User: The target is a bacterial peptidyl-prolyl cis-trans isomerase.

Target sequence: MKINPAAKAAVGAKGGKEEEQHPRPKLALDAAFKKQRSGLEIYVERPGDGRKIEKGSKVTVHYEGWLADSFAPFDSSRAKRKPYTLEQGAGKVIAGWEEALAGVRQGTKLQIRIPAKLAYGPQGVPQMDIPPSANLIFKIEILKVEPPQDTPKNGRARVIA

Starting nanobody, numbered sequentially along the chain: EVQLVESGGGLVQPGGSLRLSCAASGFTFSTYWMSWVRQAPGKGLEWIGTIAPDGSTKYNPSLKSLVTISRDNSKNTLYLQMNSLRAEDTATYYCAAVDLSGFEILQALKWYWGQGTTVTVSS

Model: All structures and binding effects here are model predictions, not experimental findings.

User: Is Ala52Leu/Ala108Leu an upgrade for the binder?

Model: No, a large predicted downgrade. In the starting design, our reference, CDR2 residue Ala52 grazes target Gln127. Ala108, in CDR3, shares a backbone hydrogen bond with target Lys92 and rests against Val93. With both leucines, the binder cannot be placed reliably. Crowding is plausible, but either change could be responsible.

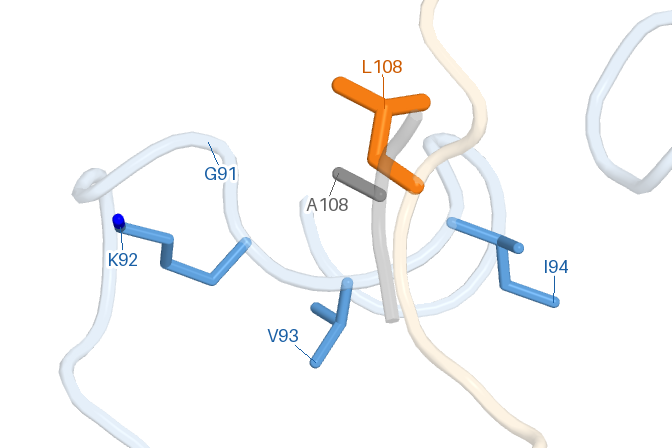
Ala108Leu is shown with the old side chain gray, the new one orange and target Gly91 to Ile94 blue. Dashes in these pictures mark polar contacts in a single prediction; the text follows the consensus of the predictions, so the two can differ.

User: Is binding diminished in the Trp33Asn/Ala108Gly design?

Model: Yes, greatly diminished in the prediction, with no dependable binding position. Asparagine removes the CDR1 ring that lies against target Gln127, and glycine removes the methyl group beside target Val93. Lost packing or a floppier CDR3 could explain it.

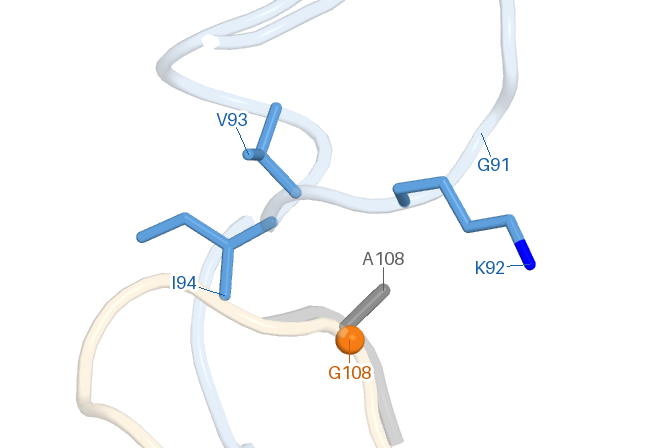
Ala108Gly is shown beside target Gly91 to Ile94.

User: After Leu100Ile/Phe103Ile/Ala108Ile, does the binder bind more or less avidly?

Model: Far less avidly, the model suggests. In the reference, Leu100 brushes target Val125 and Gln127, while Phe103 nestles against target Tyr120, Val125 and Met128. The new design has no trustworthy pose. Three beta-branched side chains may suit this loop poorly, though their effects cannot be separated.

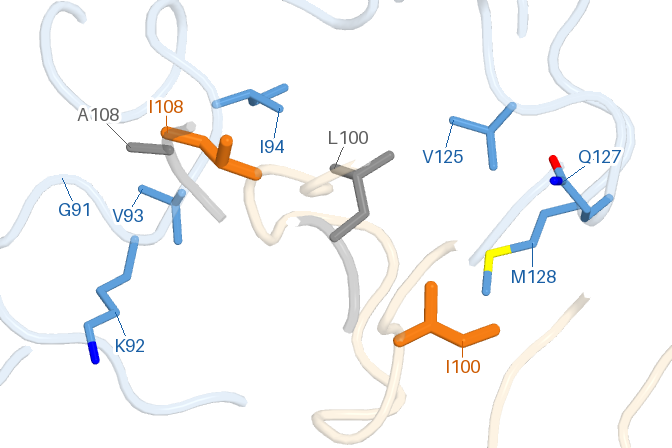
Ala108Ile and Leu100Ile are shown with target Lys92, Val93, Val125 and Gln127.

User: If we introduce Lys58Phe, should we expect improvement?

Model: No, expect no meaningful change, so the starting design remains the reference. In CDR2, Lys58 makes a salt bridge with target Asp129 and both touches target Pro126 and hydrogen-bonds to its backbone. Phenylalanine keeps only the packing, while binder Ile105 gains contact with target Tyr120. The lysine's polar links appear dispensable.

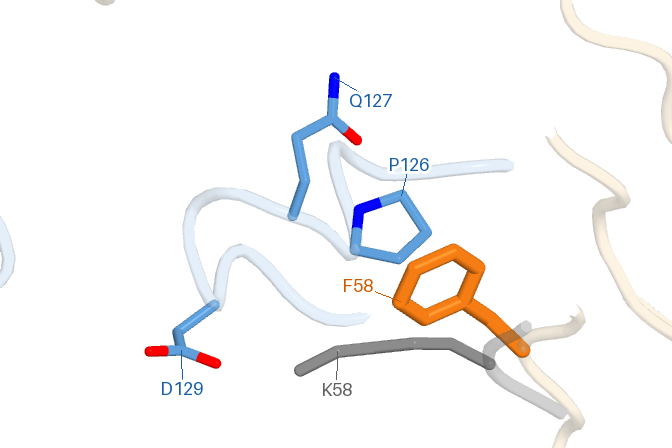
Lys58Phe is shown near target Pro126, Gln127 and Asp129.

User: Give a verdict on Phe103Trp/Gln107Phe/Lys110Arg: tighter, looser or the same?

Model: Predicted tighter, and this becomes the reference. Trp103 offers a larger ring to the same target residues, Tyr120, Val125 and Met128. Position 107 trades its backbone hydrogen bond to target Tyr120 for packing against Lys92. Arg110 just reaches target Gly91, whereas the lysine has no lasting partner, and binder Ile105 loses target Met128. Extra aromatic surface may help, but no single change can be credited.

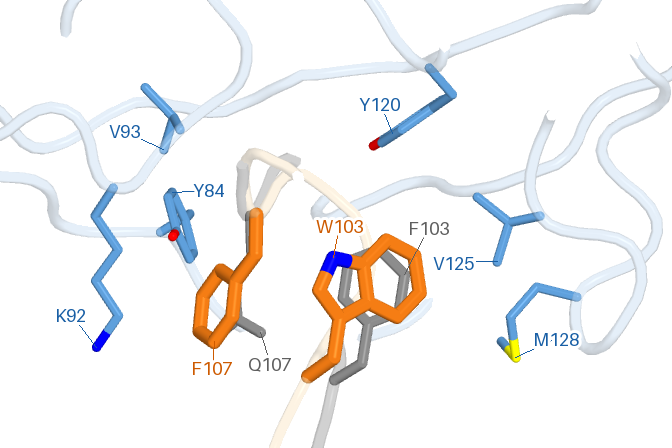
Phe103Trp and Gln107Phe are shown with target Lys92, Tyr120, Val125 and Met128.

User: Is Glu104Arg/Ile105Arg an upgrade?

Model: Yes, a predicted upgrade, and both changes carry forward. Glu104 has no stable contact, and Arg104 only skims target Tyr120. Arg105 keeps the isoleucine's packing against target Phe74 and Asp75, gives up Ile130 and hydrogen-bonds to the Phe74 backbone. Nearby, Trp103 gains target Ile130, Leu106 gains target Val93, and the Phe107 backbone bonds to target Tyr120. The whole loop may be better seated.

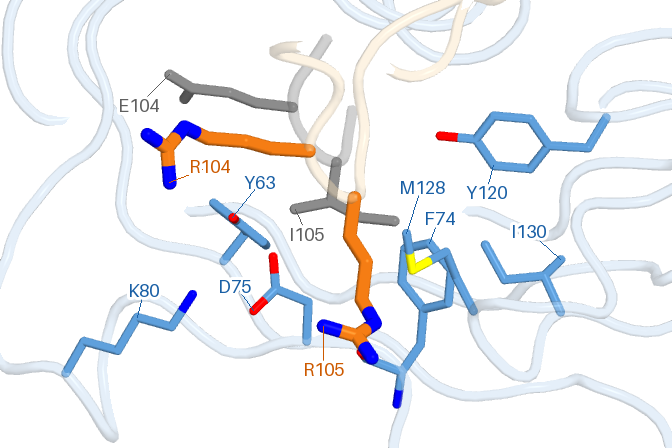
Glu104Arg and Ile105Arg are shown with target Phe74, Asp75, Lys80 and Tyr120.

User: Is binding diminished with Thr50Leu/Ile51Lys/Ala108Tyr?

Model: Yes, predicted binding is sharply diminished. In CDR2, position 50 swaps a backbone hydrogen bond to target Gln127 for packing, and position 51 loses its faint touch there. Tyr108 retains the backbone bond with target Lys92, but the binder shifts. Despite new contacts at target Gln127 and Met128, framework Val37 and Trp47 leave target Gln123, and Leu45 leaves target Pro122. Those losses may outweigh the gains.

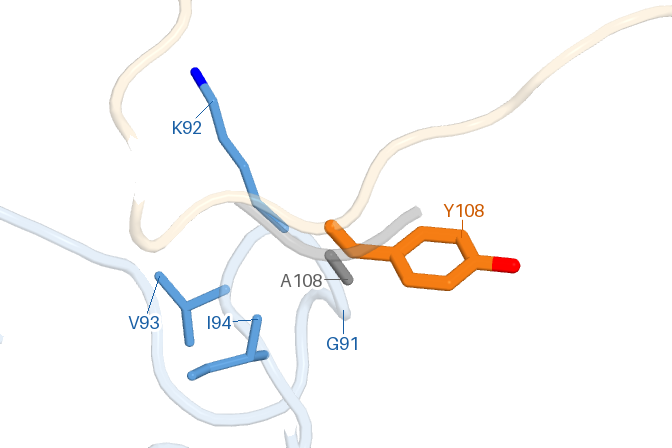
Ala108Tyr is shown beside target Gly91 to Ile94.

User: After Leu106Phe/Trp111Leu, does it bind more or less avidly?

Model: Less avidly, by prediction. Leu106 sits in a target pocket formed by Tyr63, Tyr84, Val93, Trp97 and Phe138, and phenylalanine keeps those contacts. Leu111, however, scarcely reaches target Gln123, which the tryptophan leans on. The binder moves, adding some CDR3 contacts but again losing framework packing at target Pro122 and Gln123. Either a bulkier pocket residue or the missing tryptophan could cause that.

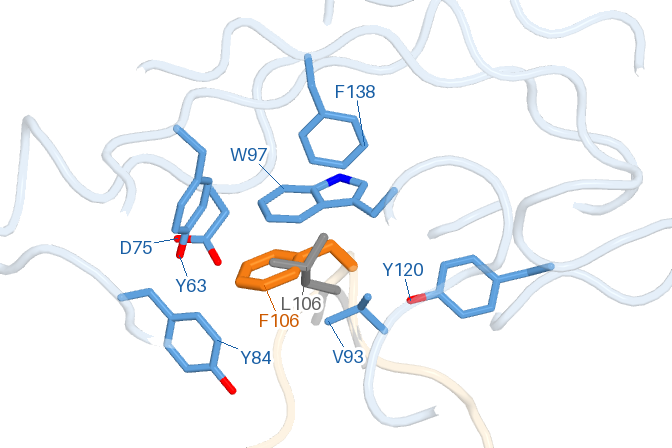
Leu106Phe is shown among target Tyr63, Tyr84, Trp97 and Phe138.

User: Should we expect Ala52Gly/Leu106Pro to improve the binder?

Model: No, expect a steep decline. Gly52 gives up only a light touch on target Gln127. Pro106 stays in the pocket but loses target Tyr63 and its backbone hydrogen bond to target Tyr120. Binder Trp103 and Phe107 also part from target Ile130 and Lys92, respectively, suggesting that proline's rigid ring distorts the loop.

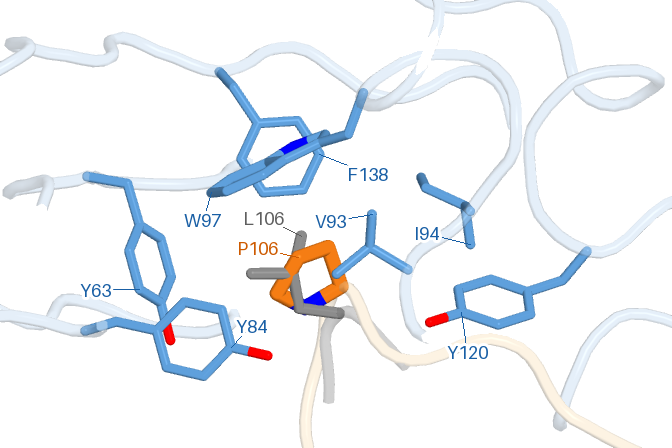
Leu106Pro is shown among target Tyr63, Ile94, Trp97 and Tyr120.

User: What is the verdict on Lys58Met/Leu109Tyr: tighter, looser or the same?

Model: Much looser, as modelled. Met58 preserves the lysine's packing against target Pro126 and Gln127. Leu109 lies against target Tyr120, but Tyr109 loses that partner and merely brushes target Arg158 and Val159 in a shifted pose. The ring may be too large for the leucine's place.

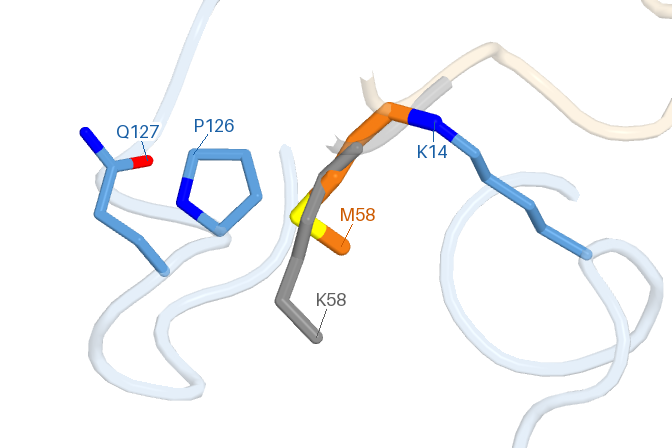
Lys58Met is shown with target Lys14, Pro126 and Gln127.

User: Is Lys58Phe/Leu109Ile an upgrade?

Model: Yes, a computed upgrade and the new reference. Phe58 still meets target Pro126 and Gln127, while Ile109 keeps target Tyr120 and adds Val125. Arg110 gains a hydrogen bond to the target's Gly91 backbone as Arg105 loses its bond to target Phe74. Since Lys58Phe alone is about neutral in the starting design, isoleucine's shape is the likelier contributor, although the background now differs.

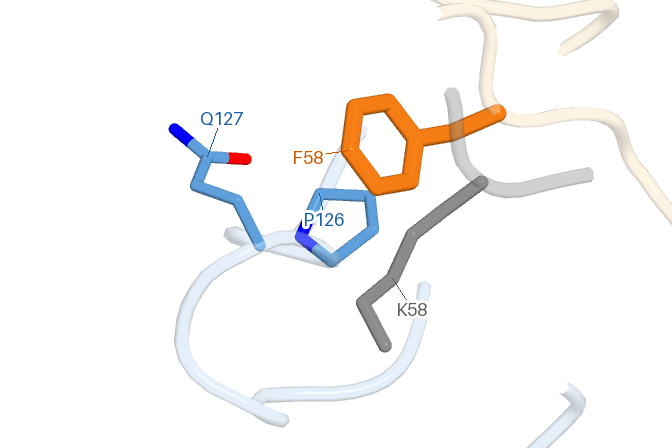
Lys58Phe is shown beside target Pro126 and Gln127.

User: Is binding diminished in the Ser35Leu/Ile109Phe design?

Model: Yes, severely, according to the model. In the reference, CDR1 residue Ser35 lightly touches target Gln123, and Ile109 fits against target Tyr120 and Val125. Enlarging both leaves no credible pose. This echoes the Tyr109 design and suggests little room for a ring, though each comes with a second change.

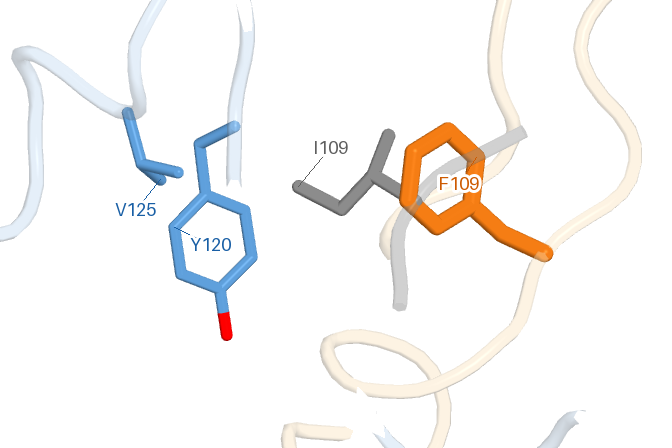
Ile109Phe is shown near target Tyr120 and Val125, with the variant laid onto the earlier design's pose.

User: After Ala52Gly alone, does it bind more or less avidly?

Model: More avidly, the prediction suggests, so Gly52 joins the reference. Neither residue holds a steady target contact here, so contacts do not explain the gain. The result does point to proline as the probable problem in Ala52Gly/Leu106Pro.

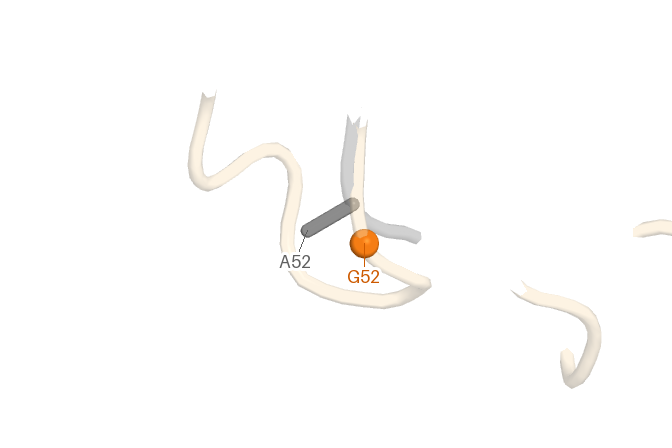
Ala52Gly is shown with no target residue close enough to draw.

User: If we introduce Gly55Asp/Arg105Leu, should we expect improvement?

Model: Yes, improvement is expected, and both changes are kept. Position 55, in CDR2, has no steady target partner before or after. Leu105 retains target Phe74 and Asp75 and adds Tyr120, giving up the arginine's current hydrogen bond to the target's Met128 backbone. Binder Ser35 gains a hydrogen bond to target Gln123, while Trp103 and Leu106 lose target Ile130 and Val93, respectively. Leucine may suit its aromatic neighbours, but its effect is not isolated.

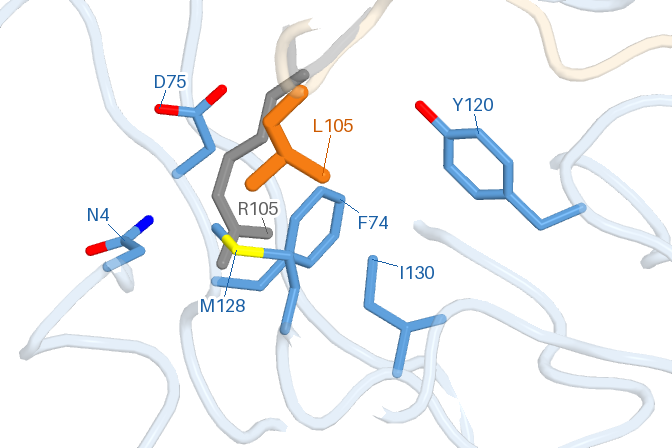
Arg105Leu is shown near target Phe74, Asp75, Tyr120 and Met128, with the old binder laid onto the new pose.

User: Give a verdict on Leu106Val/Arg110Gln: tighter, looser or the same?

Model: Predicted to be far looser. Val106 keeps the leucine's pocket partners and backbone bonds, while Gln110 loses the hydrogen bond to target Gly91. That loss may matter, and the shorter valine may fill the pocket less snugly, though the contacts do not show it.

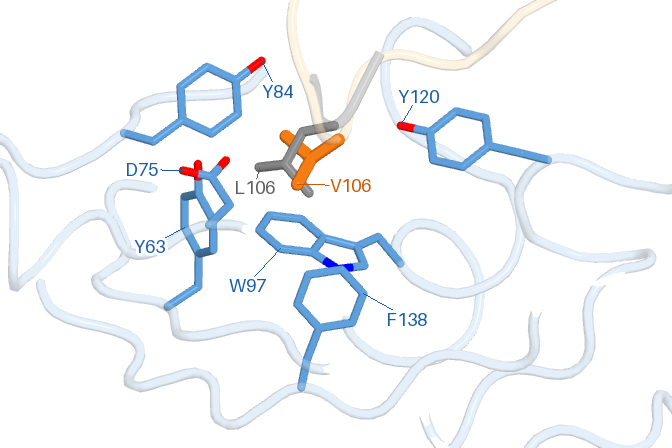
Leu106Val is shown among target Tyr63, Tyr84, Trp97 and Phe138.

User: Is Ser35Tyr/Leu100Pro an upgrade?

Model: No, a major predicted downgrade, without a reliable pose. In the reference, Ser35 hydrogen-bonds to target Gln123 and Leu100 grazes target Gln127. Tyrosine could crowd the serine's site, proline could bend CDR3 unfavourably, or both.

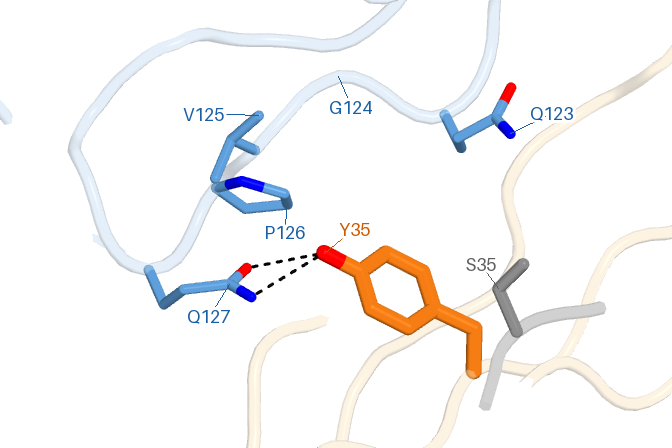
Ser35Tyr is shown beside target Gln123 to Gln127.

User: Which design is best overall?

Model: The reference reached with Gly55Asp/Arg105Leu, which is predicted to bind far better than the start. Altogether it carries Ala52Gly/Gly55Asp/Lys58Phe/Phe103Trp/Glu104Arg/Ile105Leu/Gln107Phe/Leu109Ile/Lys110Arg.

Final sequence: EVQLVESGGGLVQPGGSLRLSCAASGFTFSTYWMSWVRQAPGKGLEWIGTIGPDDSTFYNPSLKSLVTISRDNSKNTLYLQMNSLRAEDTATYYCAAVDLSGWRLLFAIRWYWGQGTTVTVSS

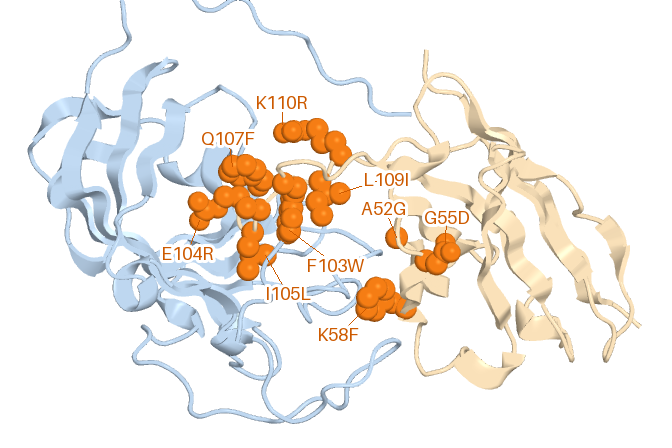
The final complex is shown with the target pale blue, the binder pale orange and side chains that differ from the start as orange spheres.

User: What does this target want from a binder?

Model: The predictions favour a largely hydrophobic CDR3 held by backbone hydrogen bonds. Leu106 occupies the target's aromatic pocket of Tyr63, Tyr84, Trp97 and Phe138, while the backbone of binder residues 106 to 108 bonds to target Lys92, Ile94 and Tyr120. Around it, they favour aromatics at 103 and 107, aliphatic side chains at 105 and 109 against target Tyr120, alanine at 108, and arginine at 110 reaching target Gly91. Arg104 rests on target Tyr84, though its charge lies close to that of target Lys80.

A second patch holds the target loop from Pro122 to Gln127, using binder Trp33, Val37, Leu45, Trp47, Phe58, Trp111 and Trp113, with a small polar serine at 35. Glycine is favoured at 52 without any steady contact.

The predictions argue against replacing Leu106 or Ala108, placing rings at 109, adding bulk at 35, or pulling the framework away from target Pro122 and Gln123. Most of these preferences come from combined changes, so they remain inferences about individual positions.